Q: How does a minibinder grip a site where exposed hydrophobic side chains lie among lysines, arginines and histidines? The target is a DUF2218 domain-containing protein from Pseudomonadota.

Target sequence: MIASRGRVATPLAAAYLGRLCKHFAKKVPATWDETRGAADFPFGRCEMEATAEALLFRCAAPDAKALDRLQSVISLHVGMFTKRAPLIVAWTPGDALESH

Starting binder: QKYLTEEERDEAMEILADILLEVQIAEYNEEASAEMAEIFTEMMKLYHKNKDNPEDMAEVKRLGRRILAVAGRIEKMSEELRRLRKEAEKYFN

Co-folded model of the target and the binder:
């Protein structure tokens, strides 16, 4: 499994988390509450967290191609939230050791 | 009219995103999936230009028809894709 992290700055993170999870749940297993969510795609798992300032993503997939597909799905749907300037997810590889 | 309202444009983009997601989940054809994602990315750029320009709307419709054509070539593989493509037709015909 390889991993990545995503971040999009927004004061509306909790609302967007709910919209994303509700949409994904129509097609894949997904669970969520007001600040956290997860969706299990055939190509990988996306975990989500809403803070006051950002919507955060943690993605895991079996290979780089699957991870790219998962990131693309998320980025496209986040970009649809606003009518003028699209929200851009900033992706960072998640292979770094987690700190204590 | 050749214009879509803002609400119709939003609805059409949501259906197209759902079609793309359905193809990606089904993994019936990786090349078709990549082609649709590239076309959809161009549509997102036009969608976010924030213009009521007729040329932008005509181009959005042309790109949407390309996505539907790709979906139509593979819809035999998925009842969900068939249903979604049929629903989308009202925005692009």
């Amino acid at each position: 499994m390889i991993a990545s992290r995503g971040r999009v700055a927004t004061p509306l993170a909790a609302a967007y988390l709910g919209r994303l999870c509700k949409h994904f749940a129509k097609k894949v297993p997904a669970t969520w509450d007001e600040t956290r969510g997860a969706a299990d795609f055939p190509f990988g798992r996306c975990e989500m967290e809403a803070t006051a300032e950002a919507l955060l993503f943690r993605c895991a997939a079996p290979d780089a191609k699957a991870l790219d597909r998962l990131q693309s799905v998320i980025s496209l749907h986040v970009g649809m939230f606003t009518k003028r300037a699209p929200l851009i997810v900033a992706w960072t590889p998640g292979d770094a050791l987690e700190s204590h | 009219q050749k214009y879509l309202t803002e609400e119709e444009r939003d609805e059409a983009m949501e259906i197209l995103a759902d079609i793309l997601l359905e193809v990606q989940i089904a993994e019936y054809n990786e090349e078709a999936s990549a082609e649709m994602a590239e076309i959809f990315t161009e549509m997102m750029k036009l969608y976010h230009k924030n213009k009521d320009n007729p040329e932008d709307m005509a181009e959005v419709k042309r790109l949407g028809r390309r996505i539907l054509a790709v979906a139509g070539r593979i819809e035999k593989m998925s009842e969900e894709l068939r249903r979604l493509r049929k629903e989308a037709e009202k925005y692009f015909n």

A: It has to cover the nonpolar surface while accommodating the polar groups around it. At the start, the binder's first two helices lie against target residues including Phe24, Leu76 and Met80, with acidic side chains meeting the target's Lys27, Lys65, Arg69 and Lys83. All structures and effects here come from computation, with no experiment behind them.

Q: What does Y28E do, in the loop after the binder's first helix?

A: Predicted affinity rises sharply, making this the baseline. Neither Tyr28 nor Glu28 touches the target steadily, so the effect appears indirect. The binder's Gln24 gains a hydrogen bond to target His77, and its Leu21 shifts from target Phe41 and Val73 toward His23.

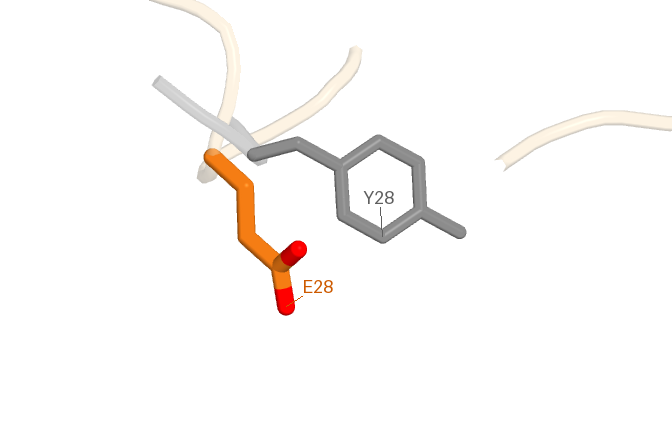
Y28E, with no target residue close enough to draw; close-ups show old side chains in gray, new ones in orange and target residues in blue. The close-ups each come from a single predicted structure, whose polar contacts are dashed; some don't hold up in repeat predictions, and the text doesn't count them.

Q: What about E22R+F40L+H48Q, across the first two helices?

A: Predicted affinity falls steeply, and the baseline stays. In that baseline, Glu22 pairs with target Lys27, Phe40 rests on target Leu76, and His48 hydrogen-bonds to the target backbone at Gly79 and Thr82. The variant cannot be placed reliably. Reversing the charge beside a lysine could be costly, but no substitution is isolated.

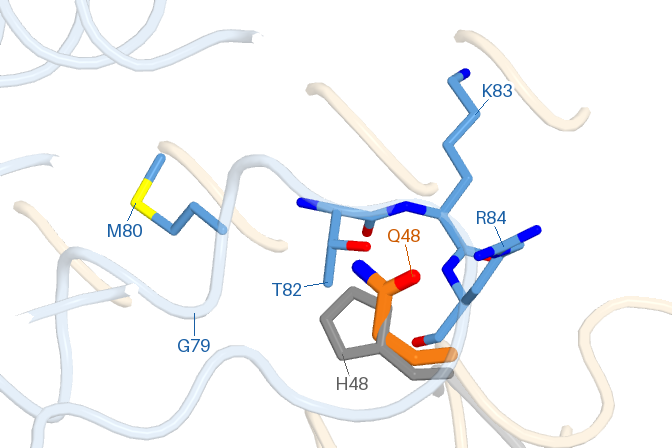
H48Q, with the variant laid onto the earlier pose, near target Gly79, Met80, Thr82, Lys83 and Arg84.

Q: And K2N+I25L+H48R?

A: Predicted affinity rises, and all three are carried forward. Ile25 touches target Lys27 and Pro42, whereas Leu25 reaches Lys27, Val28, Phe41 and Phe43, with a backbone hydrogen bond to Arg69. Arg48 keeps the histidine's hydrogen bonds and lies against target Lys83 and Pro86. Position 2 makes no steady contact either way. Better hydrophobic fit and longer reach may both contribute.

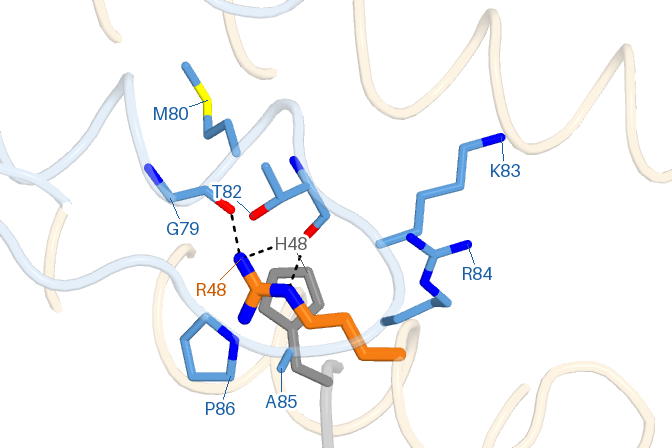
H48R beside target Gly79, Met80 and the stretch from Thr82 to Pro86.

Q: How does R48E fare on the second helix?

A: Predicted affinity falls, so Arg48 remains. Glutamate moves along the target loop to Arg84, Ala85 and Pro86, bonding to the Ala85 backbone in place of Gly79 and Thr82. Arginine can donate hydrogen bonds to backbone carbonyls and a carboxylate cannot, which probably matters more here than the loop's positive charge.

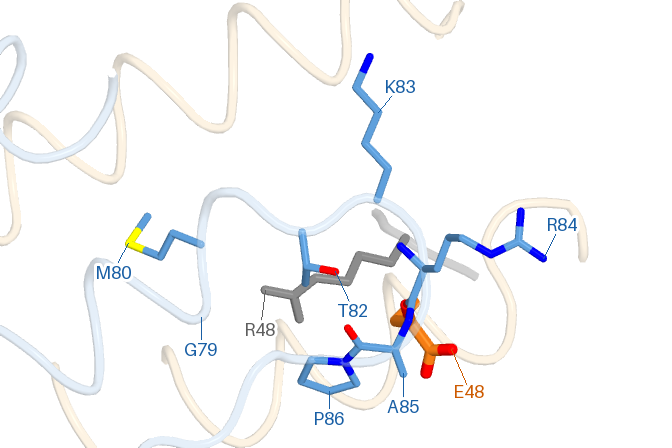
R48E with target Gly79, Met80 and Thr82 through Pro86.

Q: What follows from L21F+R48Y+E80Y?

A: There is a large fall in predicted affinity, and none is kept. The baseline's Leu21 nestles among target His23, Phe24, Lys27 and His77, its Arg48 holds the target backbone, and its Glu80 pairs with target Lys27. With three aromatic replacements, no dependable binding arrangement emerges. Crowding or lost polar bonds could be responsible.

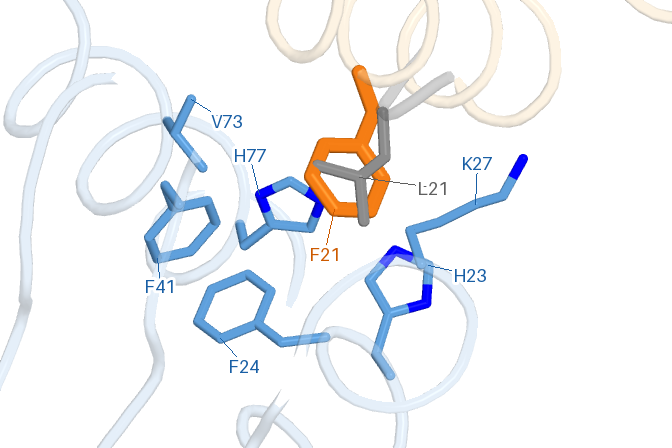
L21F among target His23, Phe24, Lys27, Phe41, Val73 and His77.

Q: What does K51R do, in the loop after the second helix?

A: Predicted affinity is essentially unchanged, and Lys51 stays. The lysine sits near the like charge of target Lys83, while arginine leans on that residue and hydrogen-bonds to its backbone. The positive charge remains, perhaps offsetting the new bond.

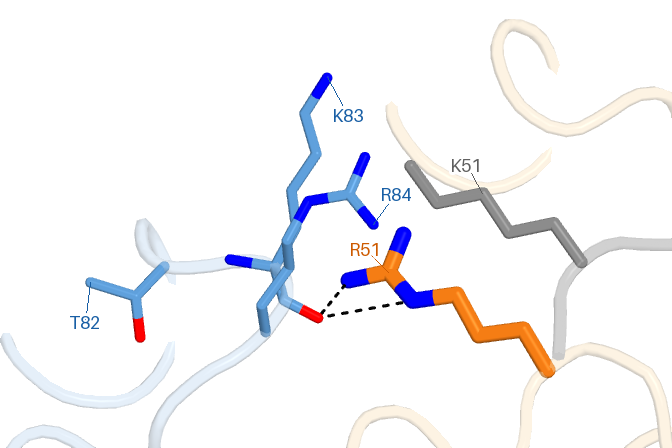
K51R near target Thr82, Lys83 and Arg84.

Q: And Q24L, on the first helix?

A: Predicted affinity falls sharply, so the baseline keeps Gln24. Leucine preserves the contact with target Val73 and the backbone bond to target Arg69, but lacks the amide that hydrogen-bonds to target His77. The binder's Leu25 also loses target Phe41. This spot seems to need a polar partner for the histidine.

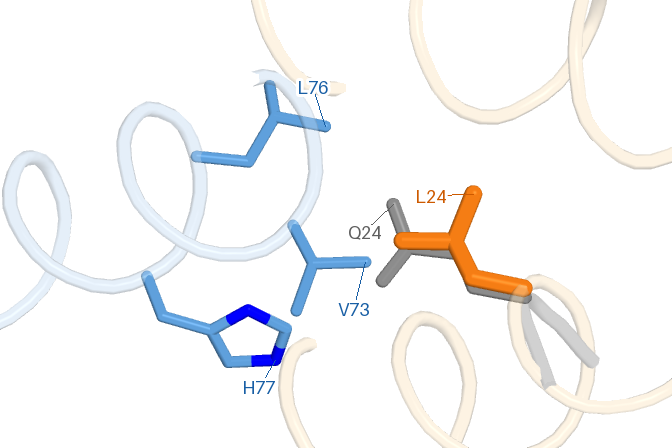
Q24L beside target Val73, Leu76 and His77.

Q: How does R9Y+L16I fare, earlier in that helix?

A: Predicted affinity rises, giving a new baseline. Arg9 has no steady contact, but Tyr9 lies against target Lys83, where a ring can cover the lysine's hydrocarbon stem without repelling its tip. Neither residue at binder position 16 makes steady contact. The binder's Glu6, Phe40 and Met44 also gain packing, and the credit cannot be divided between the substitutions.

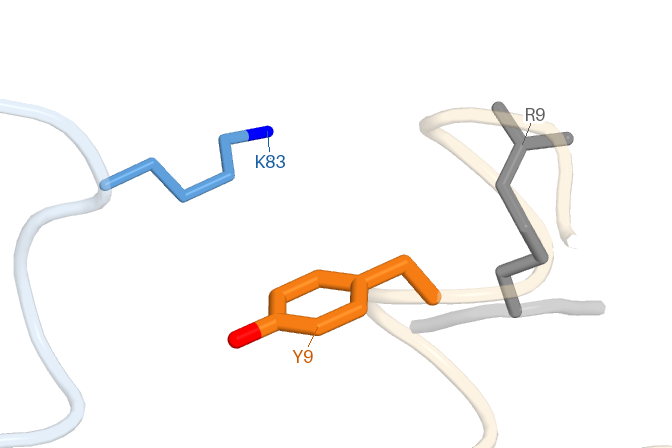
R9Y next to target Lys83.

Q: What happens with L25W+F40Q+R48M?

A: Predicted affinity falls a long way, and the baseline holds. Trp25 touches target Pro42 but loses leucine's contacts with Phe41 and Phe43. Gln40 keeps target Met80 but loses Leu76, and Met48 cannot make arginine's hydrogen bonds. Any of these losses could contribute.

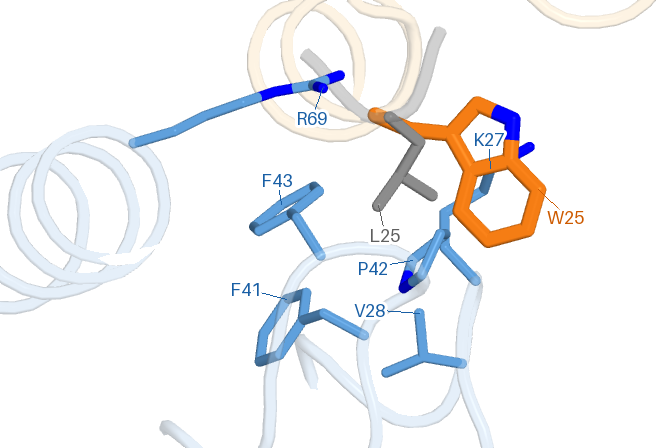
L25W with target Lys27, Val28, Phe41, Pro42, Phe43 and Arg69.

Q: And E6K+A17V, both on the first helix?

A: The pair is dropped as predicted affinity falls. Lys6 gives up glutamate's salt bridge to target Lys83, and the binder's Tyr9 loses that lysine too. Val17 adds target His23 to alanine's contact with Met80. The charge reversal is a plausible cause, though valine's bulk may also matter.

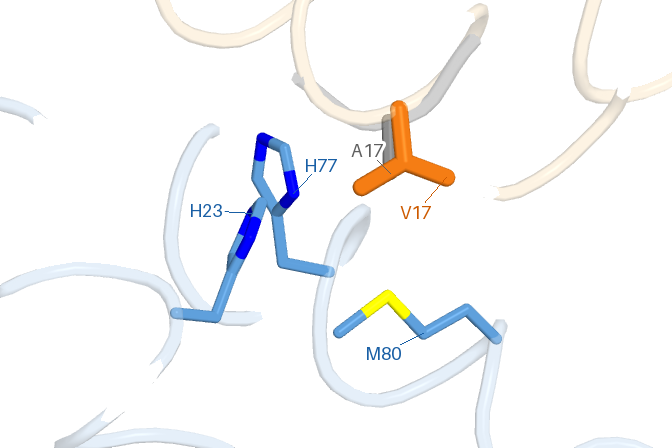
A17V near target His23, His77 and Met80.

Q: What about L25R+F40V+R48P?

A: Predicted affinity falls, leaving the baseline in place. Arg25 retains only target Lys27, abandoning the hydrophobic patch. Val40 still touches target Leu76 and Met80. Pro48 touches only target Arg84, loses the hydrogen bonds and may distort its helix. New contacts elsewhere apparently do not compensate.

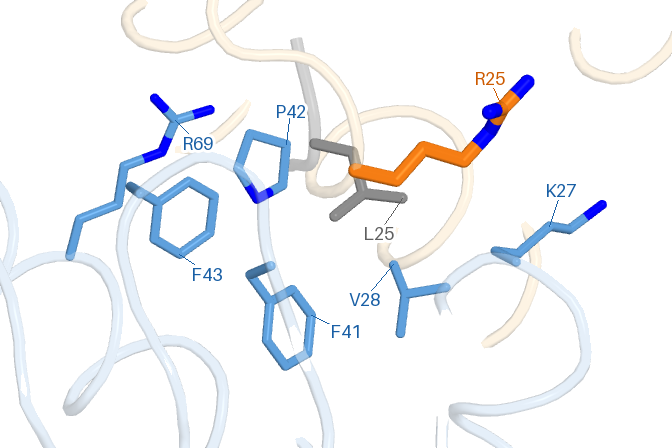
L25R with target Lys27, Val28, Phe41, Pro42, Phe43 and Arg69.

Q: How does R48E+I67A do?

A: Predicted affinity falls, and neither is adopted. Glu48 bonds to the backbone of target Arg84 but again forfeits Gly79 and Thr82, consistent with R48E alone. Binder position 67, on the third helix, makes no steady target contact with either side chain.

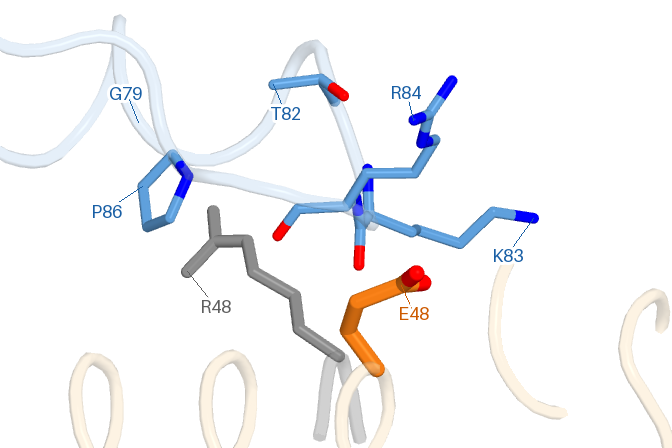
R48E beside target Gly79, Thr82, Lys83, Arg84 and Pro86.

Q: What does F40L do by itself?

A: Predicted affinity rises, and Leu40 joins the baseline. Like phenylalanine, it touches target Leu76 and Met80. The binder's Met13 and Ile16 now reach Met80 too, and its Leu20 meets target His77, suggesting that the smaller side chain lets the first helix settle closer. Its earlier showing in E22R+F40L+H48Q probably reflects its companions.

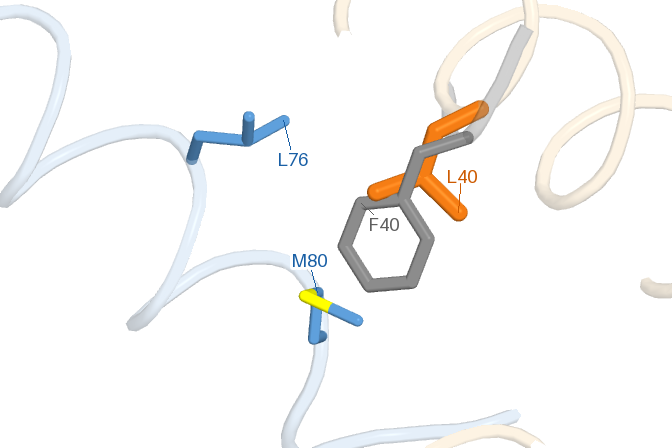
F40L against target Leu76 and Met80.

Q: And E22K+E59H?

A: Predicted affinity falls, so both glutamates stay. Lys22 still touches target Lys27, but a salt bridge becomes a meeting of like charges. That is the likelier cause, since position 59, on the binder's third helix, has no steady contact before or after.

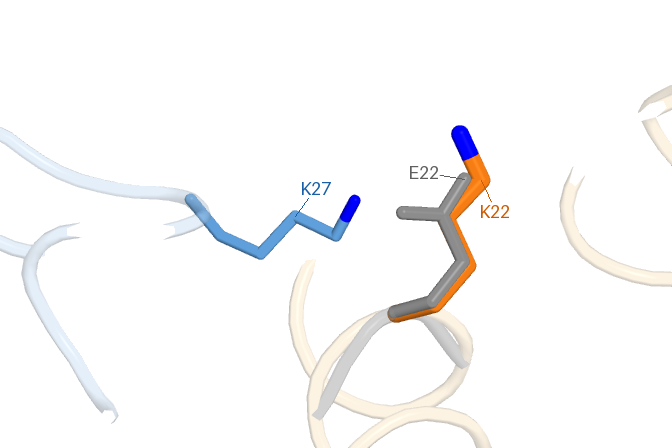
E22K beside target Lys27.

Q: What comes of E27L+N53D+R66E?

A: Predicted affinity falls, and the baseline stands. In the binder's loop, Glu27 only grazes target Arg69, while Leu27 rests against it. Binder positions 53 and 66 have no steady contacts, and its Glu22 loses packing on target Lys27. These contacts do not clearly explain the decline.

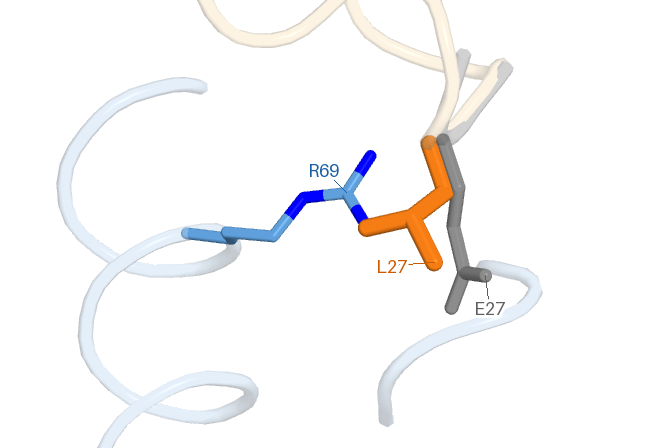
E27L near target Arg69.

Q: How does M13A+A17G fare?

A: Predicted affinity falls, so Met13 and Ala17 remain. Both sit against target Met80, which their smaller replacements merely brush. The binder's Glu14 gains a salt bridge to target Lys26, but thinner hydrophobic cover, and perhaps glycine's loosening of the helix, seem to outweigh it.

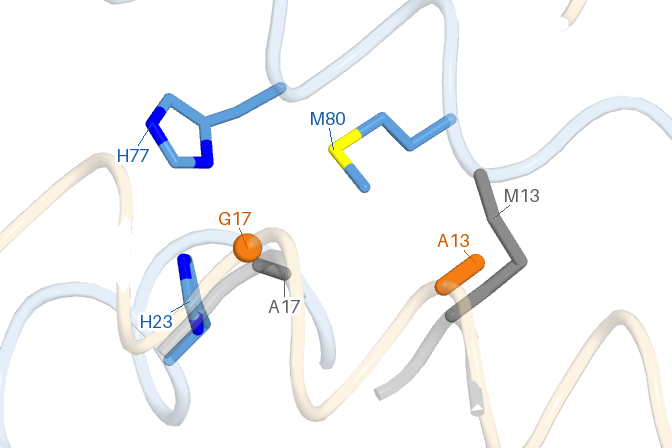
M13A and A17G near target His23, His77 and Met80.

Q: What does R73K do, on the binder's third helix?

A: Predicted affinity holds about level, and Arg73 stays. The charge is conserved, and neither side chain touches the target steadily.

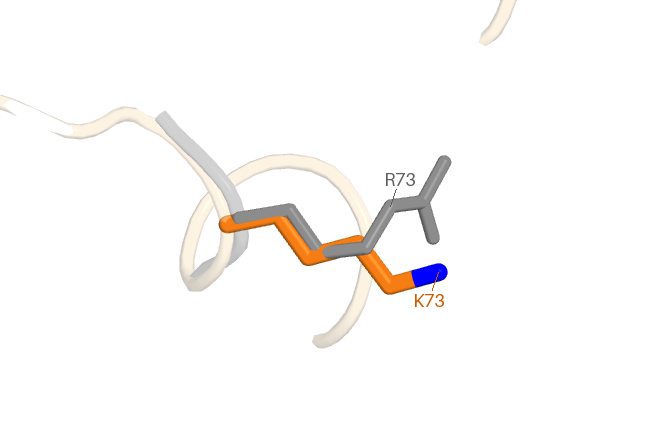
R73K, with no target residue close enough to draw.

Q: Which design is best overall?

A: The one carrying K2N+R9Y+L16I+I25L+Y28E+F40L+H48R, whose predicted affinity is far above the start's and whose interface is modelled with confidence.

Final binder: QNYLTEEEYDEAMEIIADILLEVQLAEENEEASAEMAEILTEMMKLYRKNKDNPEDMAEVKRLGRRILAVAGRIEKMSEELRRLRKEAEKYFN

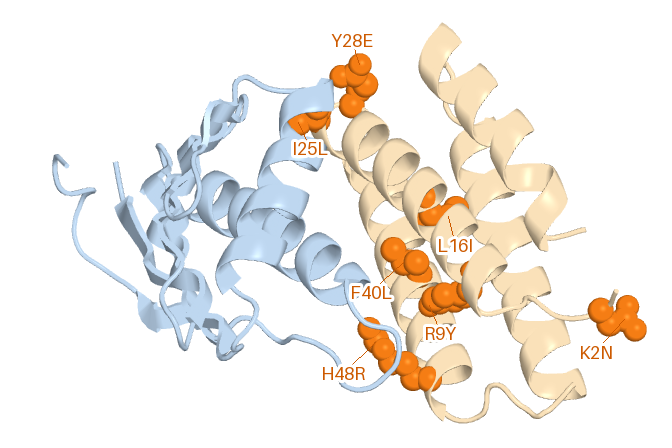
The final complex, with the target pale blue, the binder pale orange and side chains that differ from the start as orange spheres.

Q: What does this target want from a binder?

A: The predictions favor fitted aliphatic packing: binder Leu21 against target Phe24, Leu25 against target Val28, Phe41 and Phe43, and Leu40 against target Leu76 and Met80. The binder's Met13, Ile16, Ala17 and Met44 complete the cover over Met80.

They also favor specific polar partners: binder Gln24 for target His77, and a hydrogen-bond donor such as Arg48 for the target backbone at Gly79 and Thr82. Around the rim, the binder's Glu22 pairs with target Lys27, while its Glu6, Tyr9 and Asp10 gather at target Lys83. Its Glu28 is favored despite having no steady contact.

They disfavor leucine at binder position 24 and glutamate at 48. With less certainty, since the substitutions come in groups, they also disfavor positive charge at 6 or 22, bulky rings at 21 or 25, arginine at 25, and trimming the side chains that cover target Met80 from positions 13 and 17.